# Designing an antibody Fv against FliW

The binder covers a broad surface of the flagellar assembly factor FliW from Syntrophomonadaceae. The light chain lies along an acidic loop and the aromatic and aliphatic side chains beside it, while the heavy chain meets a further hydrophobic patch with polar edges.

Target sequence: MQLQTAILGEINIDENYIINFPEAIPGFPGENKFVLIPLDDNSPFYYLQSVKTKDLCLIVADPFTFFIDYEIDLDEESLQKLEIIDETTNFTLYCILTIPEDFKKTTANLLGPVIINWDKKIGLQFIAQNSDYTTKHFIFPPSKSENLTAAREGL

Starting design: VH: QVQLLESGGGLVQPGGSLRLSCAASGFTFSNYAMSWVRQAPGKGLEWVSGIIERVSRTYYADSVKGRFTISRDNSKNTLYLQMNSLRAEDTAVYYCARNTDPLDARSPLDYWGQGTLVTVSS VL: QSVLTQPPSASGTPGQRVTISCSGSSSDVLLGYVSWYQQLPGTAPKLLIYKKISRLSGVPDRFSGSKSGTSASLAISGLQSEDEADYYCSAGDFSEGRRVFGGGTKLTVL

In silico complex, binder last:
């Protein structure tokens, strides 16, 4: 099918890669269908593009790529909604990214990962409760210029 | 249960060719990126090649570019590695492995076959 | 060919904590999808550290990974005799479109 996007223009997608969000991502009511599109061939980042709304596109990545010790405890309600039976169910977590002008200052929302069951093509955003994670975790190590900035700011 | 079974290994002369197969079962094969990883006797792991169904992309280690071709037949749930112009340094156990991210052949490898031995003897 | 450096060996006694390091070659290279693999003698590798979902994880809690900059570490607490194996770190090298493995670490339980 053809899909309208603000970032990539009109693209062709396989309808089998459409992910259903029975409960819309918080903040985006009525947005129940998304597709993942690689940002480019040499990037671990994806567009999570609304099927309905060309201007609605989130940038996501697998949080375990950058945070090897990331641990999340899914509640029974979320496991049921996602139809996740056990660890052999093919599902992936994606963190929503905030990408500023300085790409090296990109942050990840580890508090509210998007979870996709690939066997069923079902997605939802899970909001962790009683978590020390935040919505703004840096995914890259600081540079020399960032060290100077952090020293000025008291970081 | 996820199962991967490699076949097609054997003894071959330098400059020869072999085609490896990996039969997949217990999961929807067409949904996954797949990889080949090799291990020379007594040596470490080396990623060889990967393939993503959705974007029709293939990836190769520099050591095999131009000589090896990864492919898949989703109707047969089978991954292939065509190995041409074989060299002694290609001697290894070749593992078929499934990538954790169906959209990225560089993602980690959660299920592995038992491997098939390729020996290139000069 | 390997841009990830591991010590060739590590050892410990039962009950101890052992750490295996994995160092990247450059801070400017984008290395993602860091993961750890265990290979018991005569067997295929097994994914040990990647994606931890508390109630679904099949890997004992005594195995843990950490990452800082271009370096990663595997820690094994409460060391047991069945932990004797080869351990590999691995990462995606997105600048080159490939996956890389460290050279491996042989862990001996004394």
């Amino acid at each position: 099918m053809q899909l309208q996007t603000a970032i990539l223009g009109e693209i062709n997608i396989d309808e089998n890669y459409i992910i259903n969000f029975p409960e819309a991502i918080p903040g985006f009511p009525g947005e129940n269908k998304f597709v993942l599109i690689p940002l480019d061939d040499n990037s671990p980042f994806y567009y999570l593009q609304s099927v309905k709304t060309k201007d609605l596109c989130l940038i996501v990545a697998d949080p375990f790529t950058f945070f090897i010790d990331y641990e999340i405890d899914l509640d029974e309600e979320s496991l049921q909604k996602l139809e996740i039976i056990d660890e052999t169910t093919n599902f992936t977590l994606y963190c929503i990214l905030t990408i500023p002008e300085d790409f090296k200052k990109t942050t990840a929302n580890l508090l509210g990962p998007v979870i996709i069951n690939w066997d069923k093509k079902i997605g939802l955003q899970f909001i962790a409760q009683n978590s020390d994670y935040t919505t703004k975790h840096f995914i890259f190590p600081p540079s020399k210029s960032e060290n100077l900035t952090a020293a000025r700011e008291g970081l | 249960q996820v199962q991967l079974l490699e076949s097609g290994g054997g003894l071959v002369q330098p400059g020869g060719s072999l085609r490896l197969s990996c039969a997949a079962s217990g999961f929807t094969f067409s949904n996954y990126a797949m990889s080949w990883v090799r291990q020379a006797p007594g040596k470490g792991l080396e990623w060889v090649s990967g393939i993503i169904e959705r974007v029709s992309r293939t990836y190769y280690a520099d050591s095999v570019k131009g000589r090896f071709t990864i492919s898949r037949d989703n109707s047969k749930n089978t991954l292939y590695l065509q190995m041409n112009s074989l060299r002694a340094e290609d001697t290894a156990v070749y593992y078929c492995a499934r990538n954790t991210d169906p959209l990225d052949a560089r993602s980690p490898l959660d299920y592995w076959g038992q491997g098939t031995l390729v020996t290139v003897s000069s | 060919q390997s841009v990830l450096t591991q010590p060739p060996s590590a050892s410990g006694t039962p009950g101890q904590r052992v750490t295996i390091s994995c160092s990247g070659s450059s801070s400017d290279v984008l290395l993602g999808y860091v993961s750890w693999y265990q290979q018991l003698p005569g067997t295929a590798p097994k994914l040990l550290i990647y994606k931890k979902i508390s109630r679904l994880s099949g890997v004992p809690d005594r195995f843990s990974g950490s990452k800082s900059g271009t370096s990663a570490s595997l820690a094994i607490s409460g060391l047991q005799s069945e932990d004797e194996a080869d351990y590999y770190c691995s990462a995606g090298d997105f600048s080159e479109g490939r996956r890389v493995f460290g050279g491996g670490t042989k862990l001996t339980v004394l």

All structures and binding effects described here are computed, and none is measured in a laboratory. Binder residues carry H: for the heavy chain or L: for the light chain, and target residues have no prefix. Numbering is sequential along each chain and follows no antibody scheme.

## CDR-H3 and CDR-L2

Round 1 changes H:Leu103 to Gly, L:Tyr50 to Leu, L:Ser54 to Tyr and L:Arg55 to Tyr, and predicted binding worsens greatly. In the starting design, H:Leu103 nestles against Leu36, Tyr46 and Trp118, while L:Tyr50 hydrogen-bonds to Asp62. L:Ser54 bonds to Glu71 and the Ile72 backbone, and L:Arg55 forms salt bridges with Asp73 and Glu76. The variant cannot be placed reliably on the target, so its contacts are unknown and no single change can be blamed.

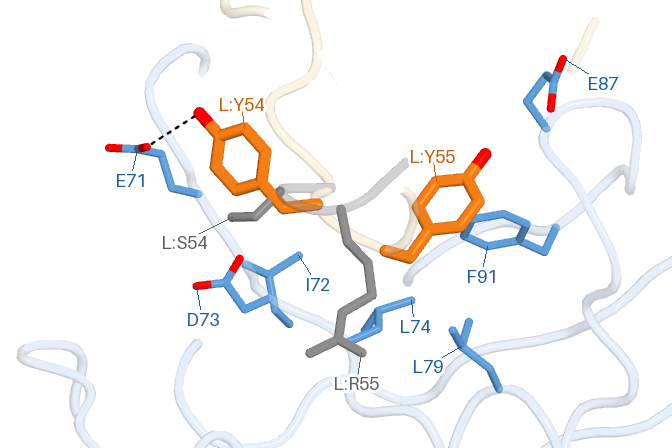
L:Arg55 to Tyr and L:Ser54 to Tyr near Glu71, Ile72 and Asp73, with old side chains gray, new ones orange and target residues blue. Dashes in these pictures mark polar contacts in a single prediction; the description keeps to bonds found in a majority of the models.

Round 2 tests H:Arg106 to Thr against the target: a predicted loss in affinity. Arginine donates a hydrogen bond to the Asp41 backbone, whereas threonine, probably too short to reach, makes no lasting contact. L:Leu30 also parts from Pro44 and Phe140.

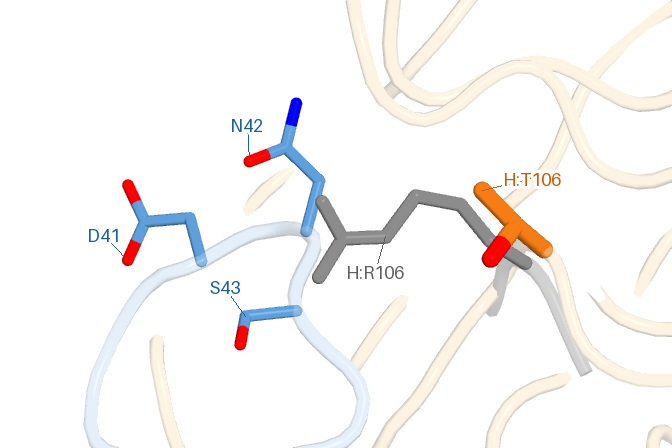
H:Arg106 to Thr beside Asp41, Asn42 and Ser43.

## CDR-L1 and CDR-L3

In round 3, the L:Val34 to Pro variant is predicted to bind better than the best design so far, and it is carried forward. Valine touches only Ile68, while proline also meets Phe64 and Thr65. Its compact ring may fit this helical patch and stiffen the binder's backbone. A close approach between the negative charges of H:Asp101 and Asp62 also disappears.

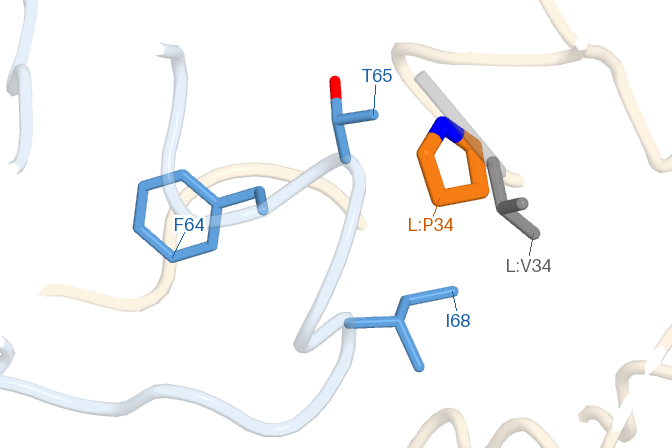
L:Val34 to Pro with Phe64, Thr65 and Ile68.

If L:Phe94 to Leu is applied, as in round 4, predicted binding falls steeply. Phenylalanine covers Asn42, Ser43 and Pro44, while leucine rests on Pro44 and Thr65. H:Asp101 again approaches Asp62, and L:Pro34 loses Phe64. The cost may come from this wider rearrangement as much as from leucine itself.

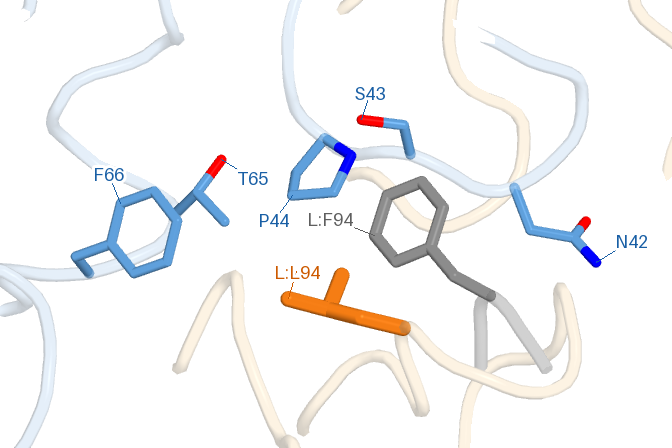
L:Phe94 to Leu among Asn42, Ser43, Pro44 and Thr65.

Round 5 concerns H:Thr100 to Leu, L:Tyr33 to His, L:Pro34 to Phe and L:Phe94 to Tyr: modelled binding worsens. L:His33 gains a hydrogen bond to Asp62, but L:Tyr50 loses its own. L:Phe34 keeps only Ile68, L:Tyr94 lets go of Asn42, and position H:100 stays peripheral. Losing the proline's fit may contribute, though the changes are not separated.

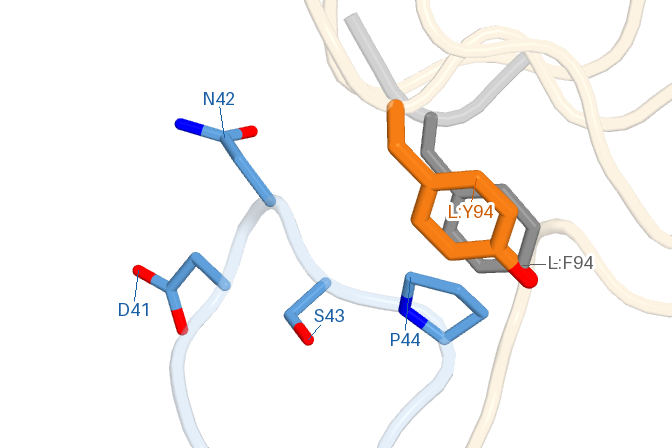
L:Phe94 to Tyr next to Asn42, Ser43 and Pro44.

## CDR-H1, CDR-H2 and the Pro44 loop

Round 6 sets H:Tyr32 to Ser against the target: a computed gain in affinity, and the change is kept. Tyrosine hydrogen-bonds to Asn90 and Asp119, whereas serine only grazes Asn90. However, the H:Thr28 backbone now bonds to Asp119, H:Asn31 to the Trp118 backbone, and H:Arg98 to the Thr88 backbone. Removing a bulky ring seems to let its neighbours settle closer.

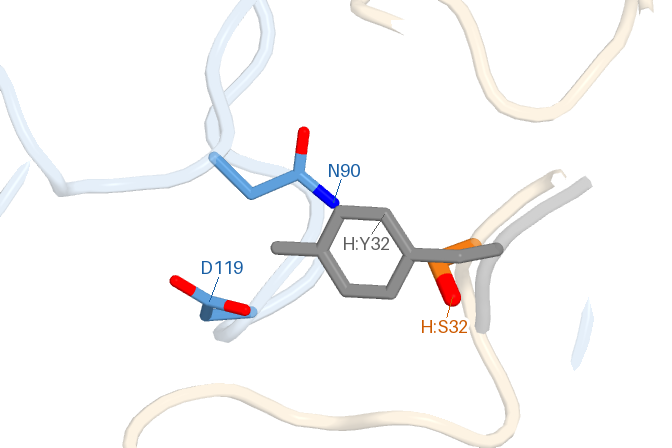
H:Tyr32 to Ser with Asn90 and Asp119.

Round 7 combines H:Arg54 to His, H:Tyr59 to Leu, L:Asp28 to Asn and L:Phe94 to Leu. The variant is predicted to bind better, and it becomes the best design so far. H:His54 stays against Tyr17 without arginine's bonds to the target backbone, and positions H:59 and L:28 make no stable contact before or after. Unlike in round 4, L:Leu94 keeps Asn42, Ser43 and Pro44, and L:Leu31 gains Pro44 and Phe66. The effect of leucine at L:94 apparently depends on its surroundings, and no single change earns the credit.

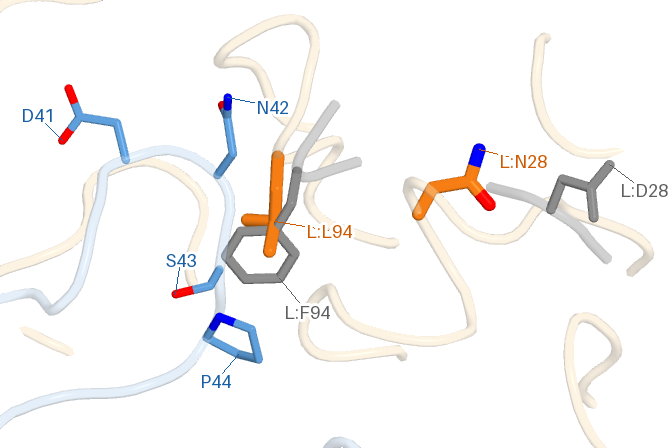
L:Phe94 to Leu and L:Asp28 to Asn, shown with Asn42, Ser43 and Pro44.

With H:Glu53 to Pro in round 8, predicted binding stays about flat, and the change is not kept. Proline leans on Tyr17, which glutamate only brushes, but H:Leu103 loses Trp118. The gain and loss may cancel.

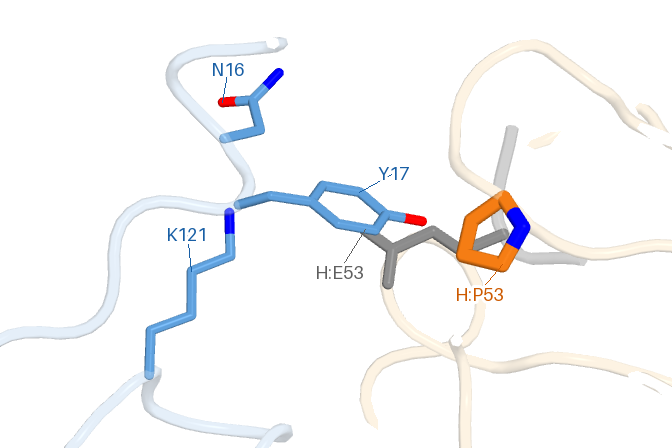
H:Glu53 to Pro near Asn16, Tyr17 and Lys121.

## The acidic loops and the Phe64 patch

Round 9 brings together H:Asp104 to Pro, H:Arg106 to Lys, L:Leu30 to Asp and L:Arg55 to Trp: computed binding worsens sharply. H:Pro104 sits more fully on Tyr46, H:Lys106 bonds to the backbones of Asp41 and Ser43, and L:Asp30 remains marginal. L:Trp55 hydrogen-bonds to Asp73 but cannot keep arginine's salt bridge. That lost charge is a plausible cause, although this round does not isolate it.

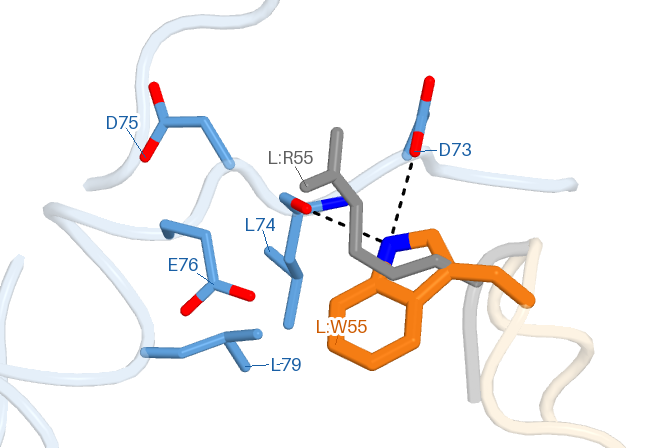
L:Arg55 to Trp beside Asp73, Leu74 and Leu79.

Round 10 tests L:Ser54 to Trp: a large predicted loss in affinity. Serine hydrogen-bonds to Glu71 and pairs its backbone with that of Ile72. Tryptophan holds no steady contact, and L:Tyr33 and L:Pro34 lose their hold on Thr65. The indole is probably too large where the two backbones run so close.

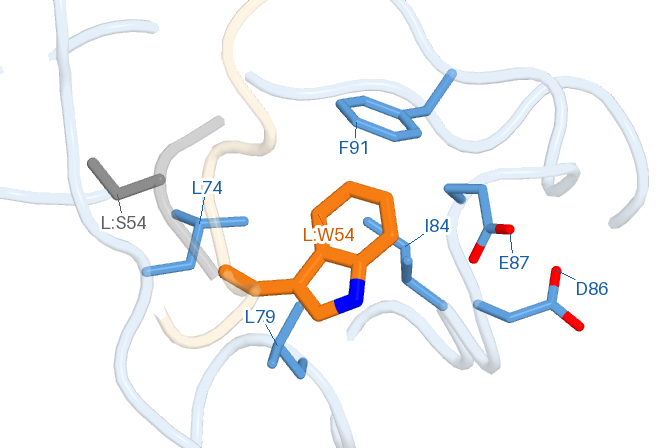
L:Ser54 to Trp near Leu74, Leu79 and Phe91, with the old binder overlaid on the new pose.

In round 11, the L:Tyr33 to Ser variant is predicted to bind about as well as the best design so far, and tyrosine stays. Serine trades ring packing on Asp62 for hydrogen bonds to Asp62 and Thr65, and its backbone still bonds to Thr65. The new polar contacts may make up for the lost packing.

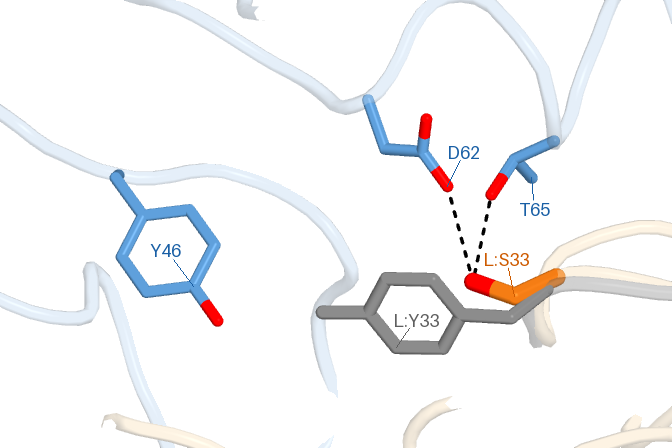
L:Tyr33 to Ser with Tyr46, Asp62 and Thr65.

If H:Arg57 to Lys is applied, in round 12, expected binding stays roughly level, and arginine is retained. The salt bridge to Asp41 gives way to a glancing touch. This ion pair apparently adds little, perhaps because water competes for both charges.

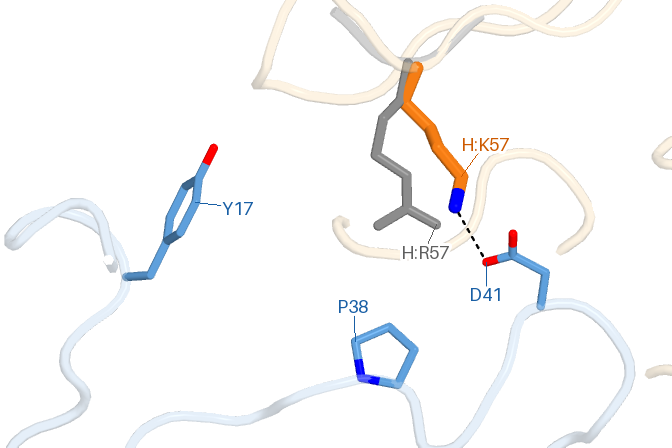
H:Arg57 to Lys near Tyr17, Pro38 and Asp41.

Round 13 concerns L:Lys51 to Tyr, and predicted binding worsens greatly. Lysine lays its long chain across Phe64, Phe91 and Leu93 and bonds to the Phe91 backbone. Tyrosine exchanges Phe91 for Tyr70 and bonds to the Leu93 backbone instead, while L:Ile53 loses Leu93. The rigid ring may disturb a site that suits a slender, flexible side chain.

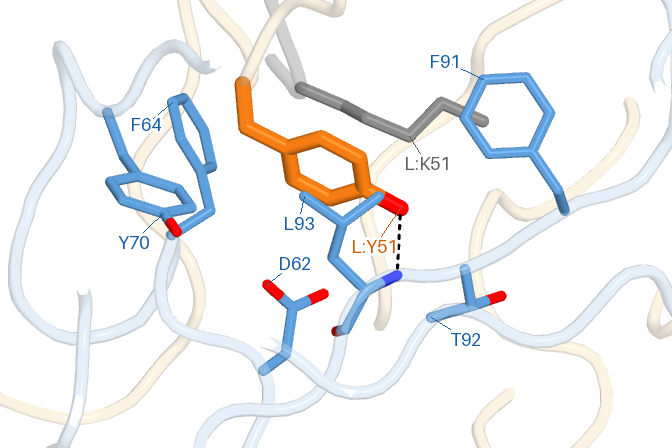
L:Lys51 to Tyr among Phe64, Tyr70, Phe91 and Leu93.

Round 14 tests H:Thr28 to Ser, L:Tyr50 to Asn, L:Ser54 to Val and L:Ser95 to Gly: a large computed loss in affinity. L:Asn50 loses Asp62 and scarcely reaches Phe64. L:Val54 keeps the backbone pairing with Ile72 but has no hydroxyl for Glu71. H:Ser28 drops the bond to the Asp119 backbone, and L:Gly95 gives up a faint touch on Asn42. These losses may add together.

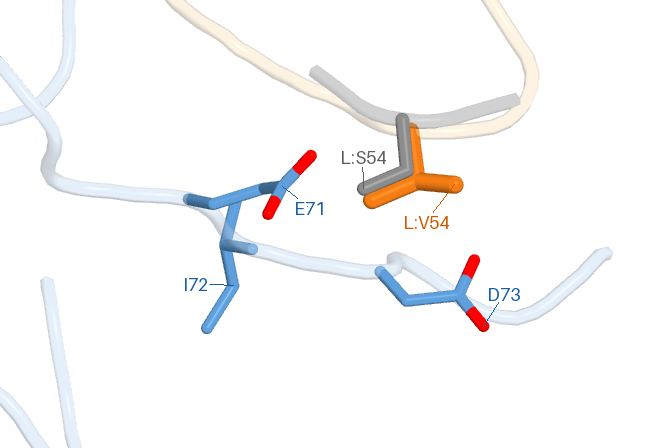
L:Ser54 to Val alongside Glu71, Ile72 and Asp73.

In round 15, the variant with H:Ile52 to Pro, L:Leu31 to Phe, L:Tyr50 to Val and L:Leu56 to Ser is predicted to bind far worse than the best design so far. L:Phe31 adds Phe140, and position H:52 remains out of steady contact. L:Val50 reaches neither Asp62 nor Phe64, while L:Ser56 keeps Glu87 but loses Leu79, Asp86 and Phe91. Shrinking these side chains probably costs more than the added ring returns.

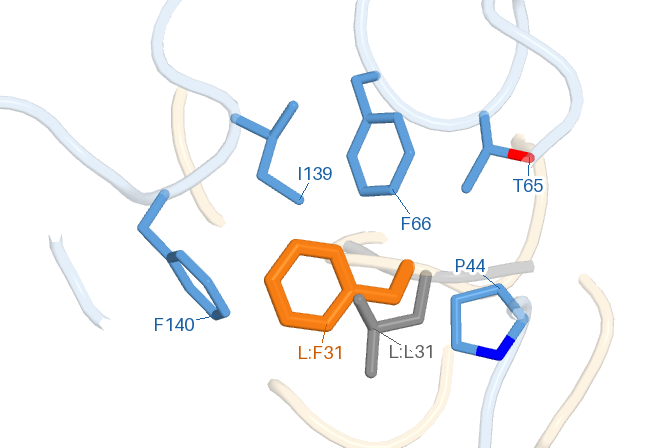
L:Leu31 to Phe with Pro44, Phe66 and Phe140.

When L:Arg55 to Trp is applied alone in round 16, predicted binding drops steeply. Tryptophan still meets Leu79 and bonds to the Leu74 backbone, but the Asp73 salt bridge and the contact with Asp75 are gone. This change is therefore enough for a loss like that of round 9, probably because the acidic loop favors a positive, flexible partner.

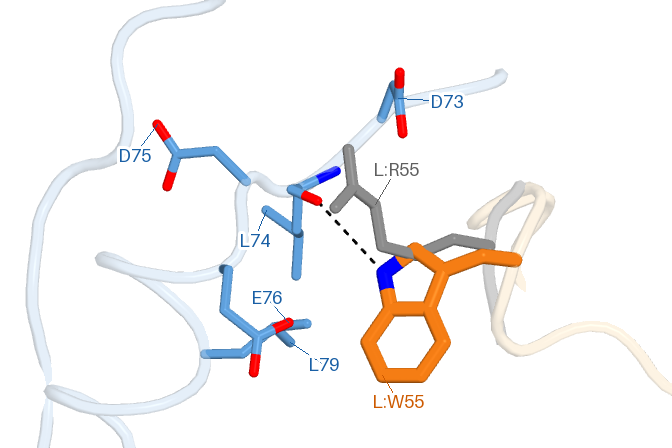
L:Arg55 to Trp near Asp73, Asp75, Glu76 and Leu79.

## The Trp118 patch

Round 17 changes H:Phe27 to Leu, H:Ser32 to Gly, H:Leu103 to Thr and H:Asp104 to Pro: modelled binding worsens greatly. H:Thr103 retains Trp118 but loses Leu36 and Tyr46. H:Leu27 and H:Gly32 lose faint contacts, and H:Pro104 only skims Tyr46, as aspartate does. The binder shifts on the target, and H:Thr28 loses its packing on Asp119. Poorer filling of the hydrophobic patch and an altered loop shape are both possible causes.

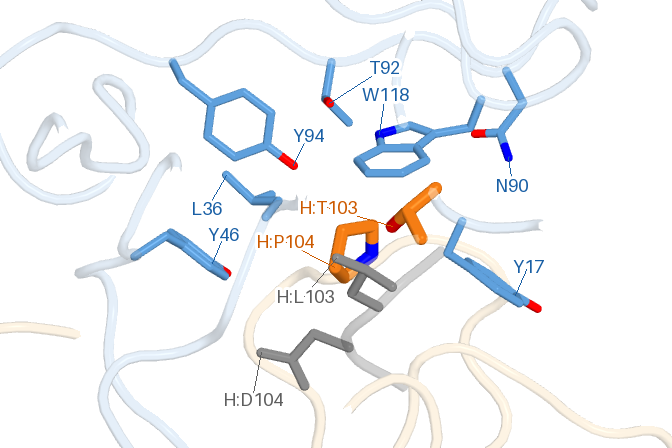
H:Leu103 to Thr and H:Asp104 to Pro with Leu36, Tyr46 and Trp118.

## The whole interface

The best design overall comes from round 7. It carries L:Val34 to Pro, H:Tyr32 to Ser, H:Arg54 to His, H:Tyr59 to Leu, L:Asp28 to Asn and L:Phe94 to Leu. It is predicted to bind far better than the start, and its interface is modelled with confidence.

Final design: VH: QVQLLESGGGLVQPGGSLRLSCAASGFTFSNSAMSWVRQAPGKGLEWVSGIIEHVSRTLYADSVKGRFTISRDNSKNTLYLQMNSLRAEDTAVYYCARNTDPLDARSPLDYWGQGTLVTVSS VL: QSVLTQPPSASGTPGQRVTISCSGSSSNVLLGYPSWYQQLPGTAPKLLIYKKISRLSGVPDRFSGSKSGTSASLAISGLQSEDEADYYCSAGDLSEGRRVFGGGTKLTVL

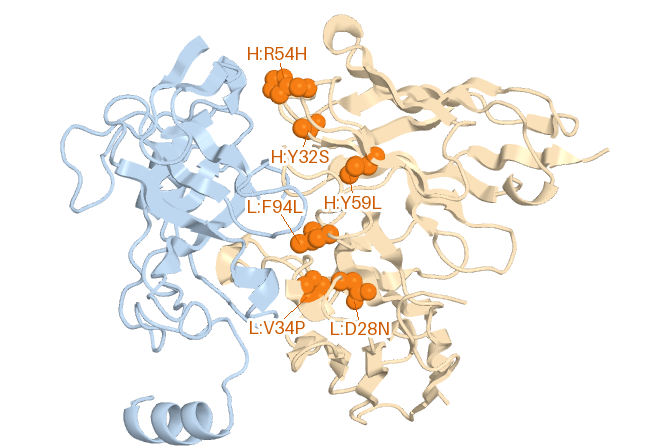
The final complex, with the target pale blue, the binder pale orange and the side chains that differ from the start as orange spheres.

The predictions favor a binder anchored by CDR-L2. It needs a slender lysine at L:51 across Phe64, Phe91 and Leu93, a small serine at L:54 against Glu71 and Ile72, and arginine at L:55 facing Asp73. Proline at L:34, a small serine at H:32 and a long hydrogen-bond donor at H:106 are also favored. L:Tyr50, L:Leu56 and H:Leu103 appear to supply important packing, though the evidence comes only from combined changes.

L:33, H:53 and H:57 tolerate the replacements tried, while leucine at L:94 depends on context. Above all, the predictions argue against bulky aromatics at L:51, L:54 and L:55, and they suggest caution in shortening side chains that cover the target's hydrophobic patches.